User: The target is thioredoxin 2 from Escherichia coli O6:H1.

Target sequence: MNTVCTHCQAINRIPDDRIEDAAKCGRCGHDLFDGEVINATGETLDKLLKDDLPVVIDFWAPWCGPCRNFAPIFEDVAQERSGKVRFVKVNTEAERELSSRFGIRSIPTIMIFKNGQVVDMLNGAVPKAPFDSWLNESL

Starting minibinder: SREELERFLEEREYREEHWEMQLRNLRRMMEQARRQGREEDYRQLREYLEFTERQFREAQEQFRRQEEELRRQLQ

Co-folded model of the target and the binder:
Amino acid sequence: MNTVCTHCQAINRIPDDRIEDAAKCGRCGHDLFDGEVINATGETLDKLLKDDLPVVIDFWAPWCGPCRNFAPIFEDVAQERSGKVRFVKVNTEAERELSSRFGIRSIPTIMIFKNGQVVDMLNGAVPKAPFDSWLNESL
Amino acid sequence: SREELERFLEEREYREEHWEMQLRNLRRMMEQARRQGREEDYRQLREYLEFTERQFREAQEQFRRQEEELRRQLQ
């Protein structure tokens, strides 16, 4: 499978049976699956969306109280699903063109991408159990 | 300044609307979880709603204090 390095955005080809071997990026040496939420910009998002893994994006803003309440939940799930799902965040205040491109009308908005296409979205912050339920149904 | 107060009032209204939309969304999701028999989801949504209501009240108090300070500066 092909996965995108979260640090340098190089595409890495990994045999499906080696994902759990703590693979490193062949270009920069960064761990490919470190459980971190990836901050994306207009310059990096299109590259990140080329990942063969599903990509879940949290669209947020610093002024948004509900967004701040959700961030730790998003981070916990990202750790748990490392190697199976990519978790990305986009600051809509810094990335107004991305916000417009995806039609973001309220925050937080969480979108699931597969093969570069939106396959589902969730409006609003939610606690962990319903977030996990939604992911299990939509992934 | 008067301009600062006006900008603050517009921002306050916008942020409070986002809190209110979040509360409505949580209530809708709670009802869906109840109908679907998803007991753990329902319990977490109820707790999260109560937490969100507290956070909103705290934000409203902070907005009130900021408004009072700005109005005092105009006197």

Reply: All structures and binding effects discussed here, however plausible, are computed rather than measured.

User: The first design changes binder leucine 26 to asparagine. The leucine only grazes target Ala125. What happens?

Reply: The change is predicted to be harmless. Asn26 hydrogen-bonds to the Ala125 backbone, but without a net gain, so the starting binder remains the parent sequence.

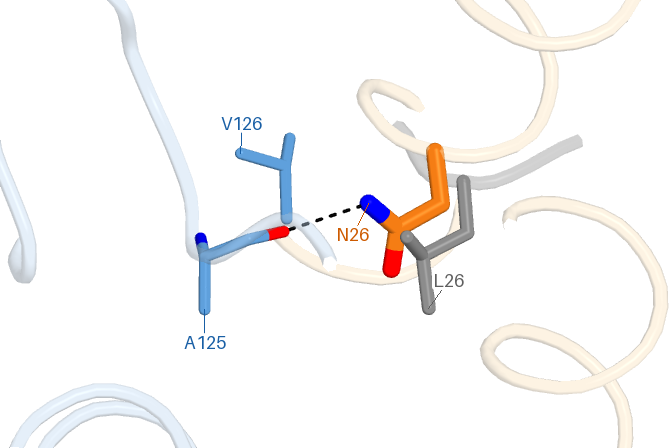
Leucine 26 to asparagine near target Ala125 and Val126, with the old side chain gray, the new one orange and target residues blue. Each close-up shows one of several predicted models, with close polar atoms joined by dashes; the description keeps to bonds found in a majority of the models.

User: What about arginine 15 to tryptophan, histidine 18 to methionine and tyrosine 48 to isoleucine? Arg15 and His18 touch target Trp63, while Tyr48 covers target Ile73 and Ala125 through Pro127.

Reply: This design ranks worse. The binder sits differently, with Trp15 against target Arg105, Met18 against target Met121, and Ile48 reaching only target Val126. Losing the broad aromatic ring may contribute.

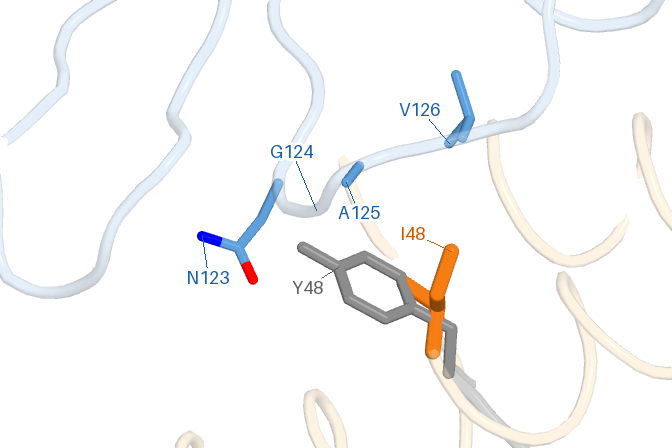
Tyrosine 48 to isoleucine near target Asn123 through Val126, with the old binder overlaid on the new pose.

User: And asparagine 25 to phenylalanine, aspartate 41 to phenylalanine and tyrosine 48 to methionine? Asn25 hydrogen-bonds to the target's Asn123 backbone; Asp41 touches its Ala129 and Pro130 and bonds to its Ser133.

Reply: Computed binding goes down sharply. No reliable placement emerges, so contacts cannot identify the cause.

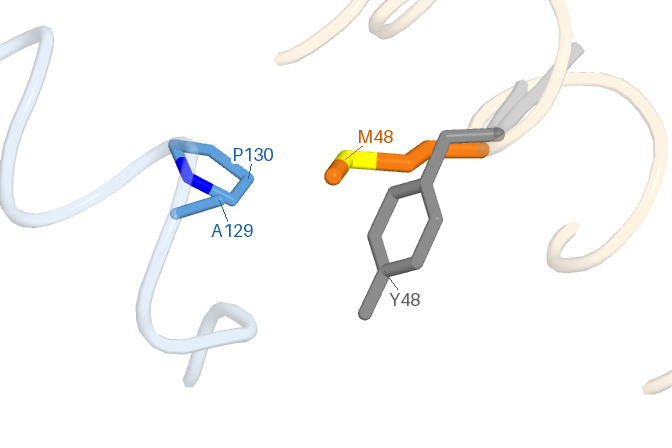
Tyrosine 48 to methionine near target Ala129 and Pro130, with the old binder overlaid on the new pose.

User: Consider aspartate 41 to leucine, tyrosine 48 to valine and phenylalanine 51 to serine. Phe51 rests against target Asn69.

Reply: These are computed to be very unfavorable, and the binder's position becomes uncertain. Stripping aromatic rings from its second helix plausibly removes too much packing surface.

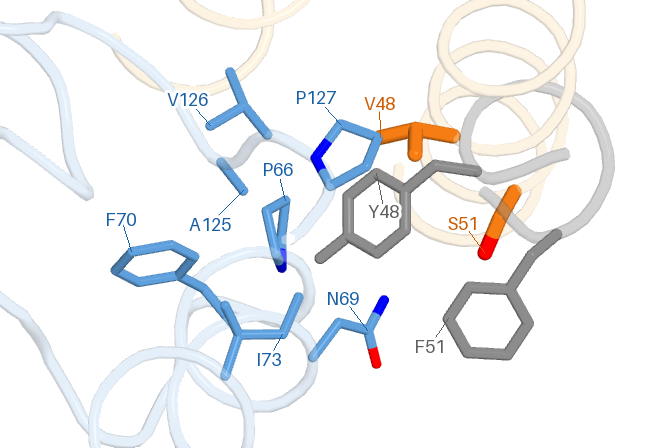
Tyrosine 48 to valine and phenylalanine 51 to serine near target Asn69, Ile73 and Val126.

User: How about histidine 18 to tryptophan, asparagine 25 to leucine and aspartate 41 to isoleucine, at the contacts with target Trp63, Asn123 and Ser133?

Reply: The design ranks worse. Trp18 adds contacts with target Arg105 through Ile107, and Leu25 meets target Leu122 and Gly124, but positions 25 and 41 lose their hydrogen bonds. The added packing apparently does not compensate.

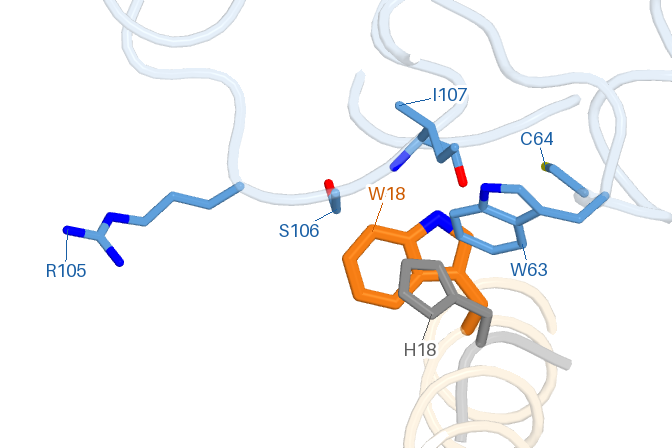
Histidine 18 to tryptophan near target Trp63 and Arg105 through Ile107.

User: Binder Arg38, in a loop, forms a salt bridge with target Glu137. What does arginine 38 to histidine do?

Reply: It is predicted to destabilize the complex greatly, leaving no dependable pose. Histidine, shorter and mostly uncharged, probably cannot maintain the bridge.

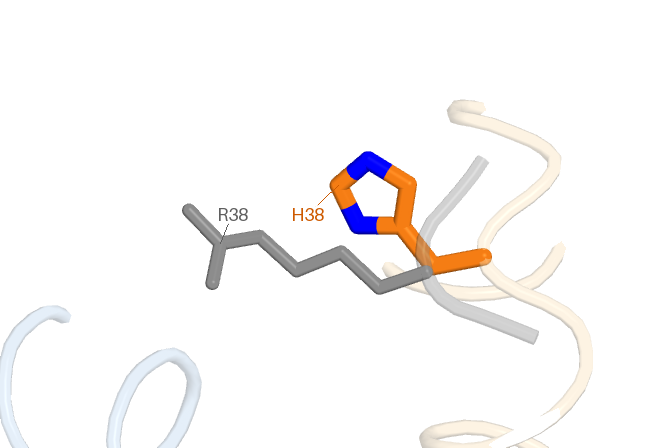
Arginine 38 to histidine, with the old binder overlaid on the new pose and no target residue close enough to draw.

User: What of histidine 18 to valine, glutamine 22 to tyrosine and asparagine 25 to histidine? Between the contacts with target Trp63 and Asn123, Gln22 touches target Pro66 and bonds to the target's Ala125 backbone.

Reply: This ranks far worse, with no trustworthy arrangement. Tyrosine may be too bulky against that backbone, though its effect is not isolated.

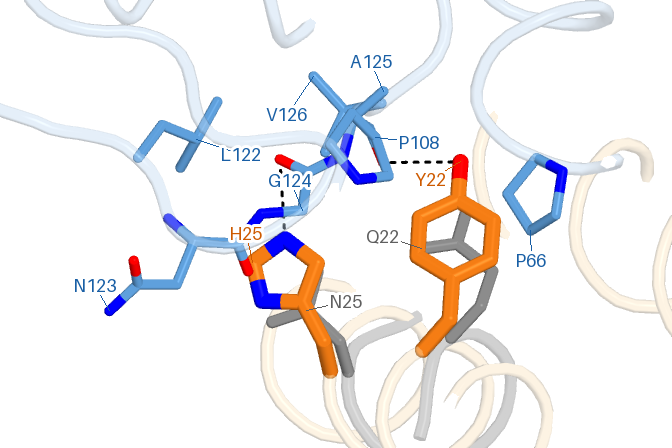
Glutamine 22 to tyrosine and asparagine 25 to histidine near target Pro66, Asn123 and Ala125.

User: Take tryptophan 19 to tyrosine, methionine 29 to phenylalanine and glutamine 44 to glutamate. Trp19 lies on target Gly65 and Pro66, Met29 touches target Val126, and Gln44 bonds to the backbone of target Lys128 and Ala129.

Reply: Computed binding goes down steeply, and the binder cannot be placed confidently. One possible reason is that glutamate, unlike glutamine, has no side-chain hydrogen-bond donor.

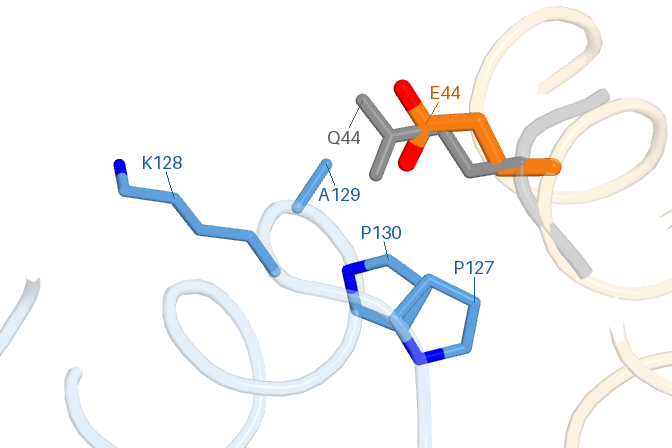
Glutamine 44 to glutamate near target Pro127 through Pro130.

User: And glutamine 22 to asparagine with glutamate 50 to alanine? Gln22 meets target Pro66 and Ala125; Glu50 has no lasting target contact.

Reply: This design ranks far better and becomes the parent sequence. Asn22 bonds to the backbone of target Ile107 as well as Ala125, and binder His18 also gains a bond to Ile107. The shorter amide probably fits more snugly between these loops, although helix-favoring Ala50 could contribute.

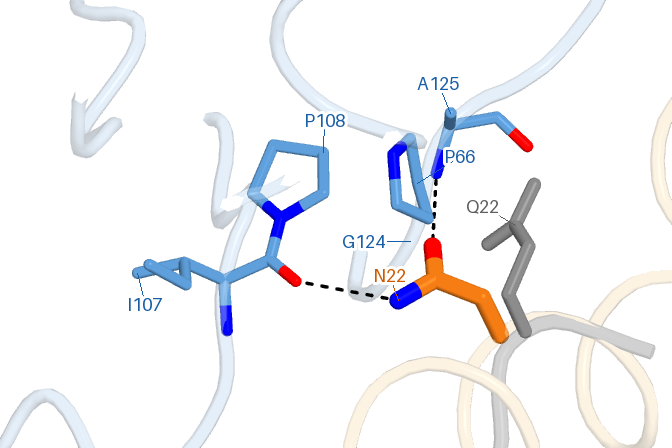
Glutamine 22 to asparagine near target Pro66, Ile107 and Ala125.

User: What about asparagine 25 to isoleucine and aspartate 41 to asparagine, replacing the partners of target Asn123 and Ser133?

Reply: The pair is computed to be unfavorable. Asn41 preserves its contacts, but Ile25 touches Asn123 without bonding, and binder His18 and Asn22 lose their bonds to target Ile107. Branched isoleucine may disturb the first helix's fit while adding little packing.

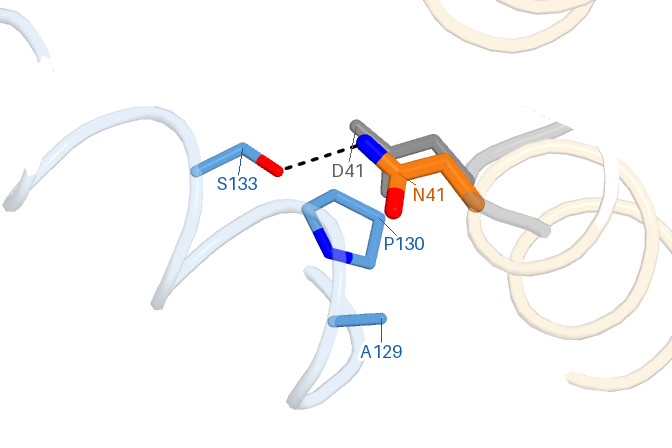
Aspartate 41 to asparagine near target Ala129, Pro130 and Ser133.

User: Binder Met21 leans on target Ser106. How does methionine 21 to histidine fare?

Reply: It is predicted to be very harmful, and no convincing complex forms. A rigid ring may not fit where a flexible chain does.

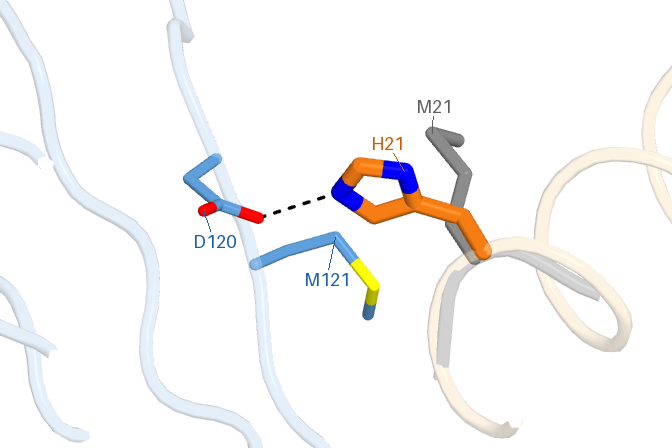
Methionine 21 to histidine near target Asp120 and Met121, with the old binder overlaid on the new pose.

User: And tyrosine 48 to tryptophan, over target Ile73 and Ala125 through Pro127?

Reply: Computed binding goes up slightly, making this the parent sequence. Trp48 keeps those contacts and reaches target Asn69, which binder Phe51 releases. That trade may explain why the gain is small.

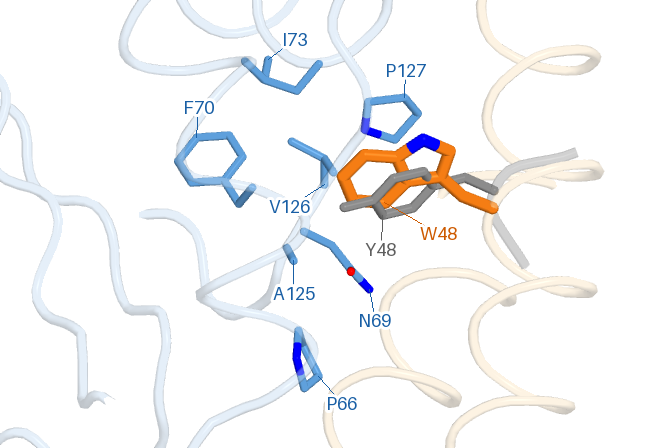
Tyrosine 48 to tryptophan near target Asn69, Ile73 and Ala125 through Pro127.

User: Binder Leu45 sits against target Pro127 and Pro130. What about leucine 45 to tyrosine?

Reply: The design ranks far worse. Tyr45 adds target Val126, but binder His18 loses packing on target Ser106 and Ile107, and Asn25 loses its backbone bond. Binder Arg15 also nears the similarly charged target Arg68. The larger ring seems to push the first helix out of place.

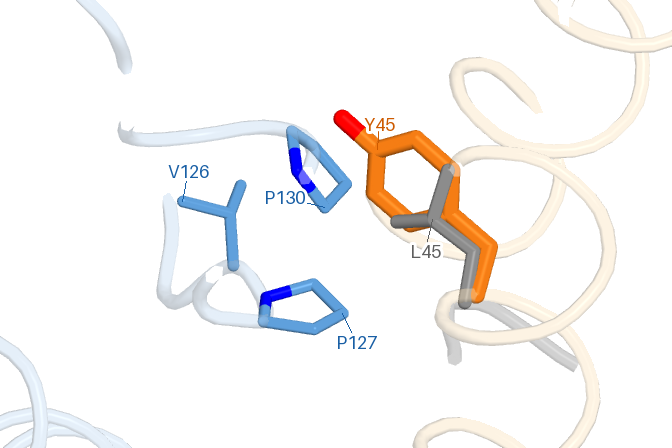
Leucine 45 to tyrosine near target Val126, Pro127 and Pro130.

User: Consider aspartate 41 to asparagine with glutamine 55 to glycine. The old residues bond to target Ser133 and Asn69, respectively.

Reply: Computed binding hardly moves, and the parent sequence stays. Asn41 keeps its contacts. Gly55 loses Asn69, but binder Phe51 returns to it, perhaps compensating.

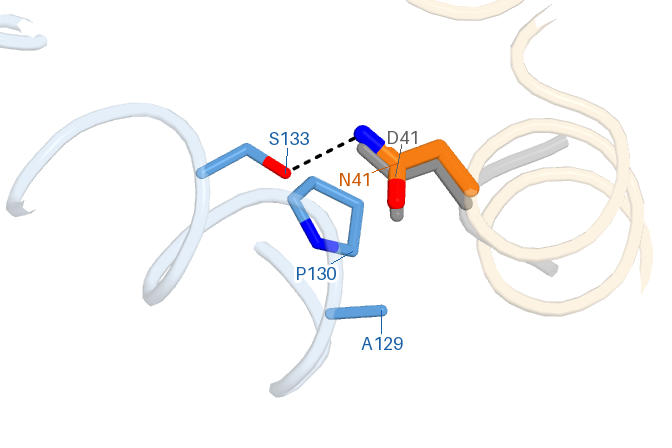
Aspartate 41 to asparagine beside target Ala129, Pro130 and Ser133.

User: What about asparagine 22 to glutamine, asparagine 25 to phenylalanine and tryptophan 48 to tyrosine? The asparagines bond to target Ile107, Ala125 and Asn123; Trp48 covers the patch around target Val126.

Reply: Together they are predicted to be harmless, but are not kept. Gln22 lacks the Ile107 bond and Tyr48 no longer reaches target Asn69, while Phe25 trades its bond for packing along target Leu122 through Val126. That broad contact may offset the losses.

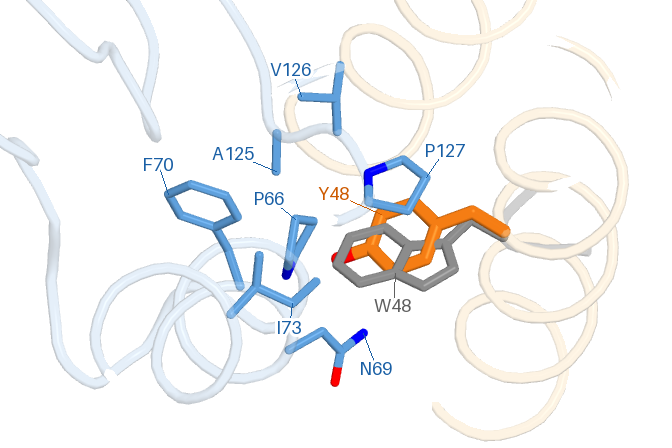
Tryptophan 48 to tyrosine near target Asn69, Ile73 and Val126.

User: Binder Arg28 makes no persistent target contact. What does arginine 28 to phenylalanine do?

Reply: It ranks about level with the parent sequence, which stays. Phe28 does not engage the target either, which likely explains the result.

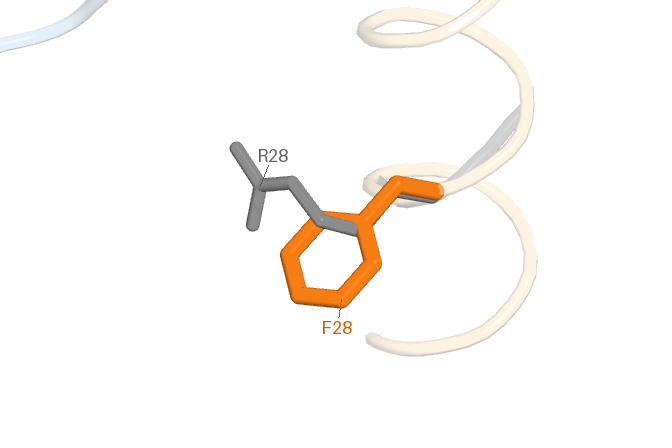
Arginine 28 to phenylalanine, with no target residue close enough to draw.

User: Take histidine 18 to asparagine, aspartate 41 to asparagine and tryptophan 48 to phenylalanine. His18 touches target Trp63, Ser106 and Ile107, Asp41 bonds to target Ser133, and Trp48 reaches from target Asn69 across to Pro127.

Reply: This design is predicted to stabilize the complex and becomes the parent sequence. Asn18 gives up Ser106 but retains Trp63 and the Ile107 backbone bond. Asn41 and Phe48 keep their predecessors' contacts, and binder Asn25 adds packing against target Asn123. Smaller side chains may seat more closely, but no single change can be credited.

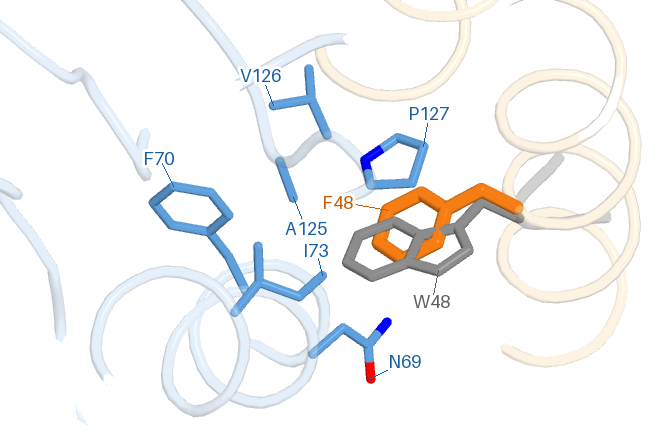
Tryptophan 48 to phenylalanine near target Asn69, Ile73 and Ala125 through Pro127.

User: And tryptophan 19 to phenylalanine with leucine 26 to phenylalanine? Trp19 covers target Gly65 and Pro66; Leu26 just brushes target Ala125 through Pro127.

Reply: They are computed to be strongly unfavorable. Phe19 loses Gly65, Phe26 presses on Ala125, and binder Asn25 and Met29 lose packing on target Asn123 and Leu122. Reduced coverage at 19 or crowding at 26 could be responsible.

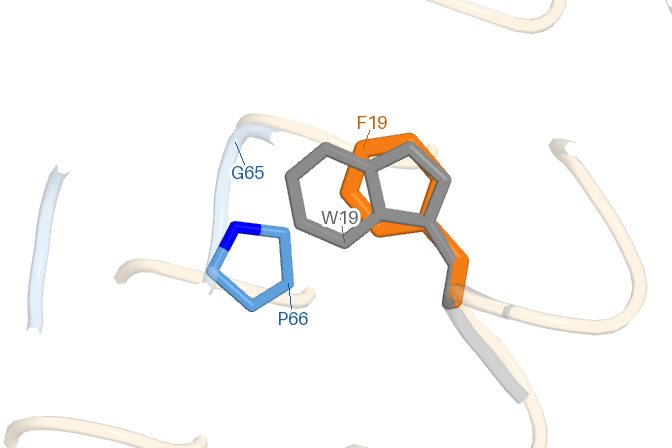
Tryptophan 19 to phenylalanine near target Gly65 and Pro66.

User: What about methionine 21 to serine, at the contact with target Ser106?

Reply: Computed binding is essentially unchanged, and the parent sequence stays. Ser21 scarcely reaches Ser106, suggesting that this contact is dispensable and that histidine's problem is its shape.

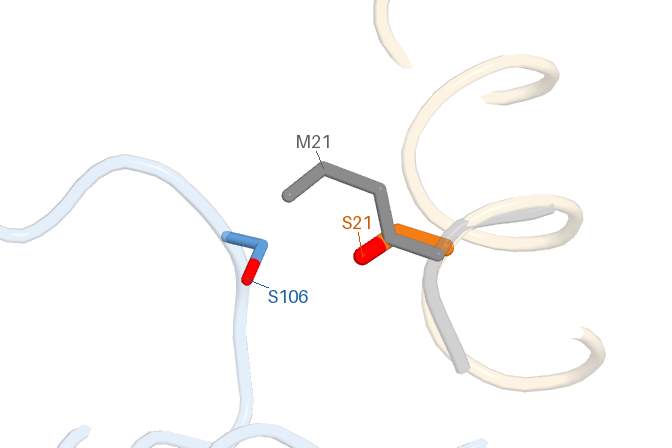
Methionine 21 to serine near target Ser106.

User: Which design ranks best overall?

Reply: The best carries histidine 18 to asparagine, glutamine 22 to asparagine, aspartate 41 to asparagine, tyrosine 48 to phenylalanine and glutamate 50 to alanine. It ranks far better than the start, with a confidently predicted interface.

Final sequence: SREELERFLEEREYREENWEMNLRNLRRMMEQARRQGREENYRQLREFLAFTERQFREAQEQFRRQEEELRRQLQ

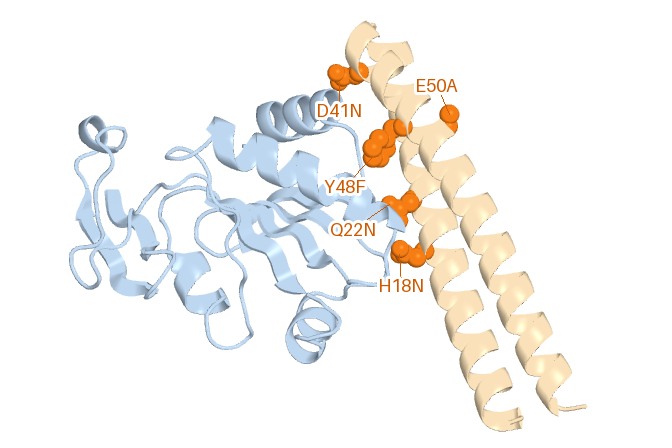
The final complex, with the target pale blue, the binder pale orange and side chains that differ from the start as orange spheres.

User: What does this target want from a binder?

Reply: On the binder's first helix, the predictions favor compact amides that hydrogen-bond to the target's backbone: Asn18 and Asn22 to target Ile107, Asn22 to target Ala125, and Asn25 to target Asn123, though phenylalanine at 25 is tolerated in one combination. Beside them, Tyr14 and Arg15 cover target Trp63, and Trp19 covers target Gly65 and Pro66.

In the loop, they favor positive Arg38 opposite target Glu137. On the second helix, they favor an aromatic ring at 48 over target Ile73 and Ala125 through Pro127, leucine at 45 against the target's prolines, and polar side chains at 41 and 44 for target Ser133 and the nearby backbone.

The predictions argue against histidine at binder positions 21 or 38 and tyrosine at 45. Nonaromatic residues at 48, hydrophobic ones at 41 and smaller rings at 19 also accompany worse rankings, but only in combinations, so those warnings are less certain.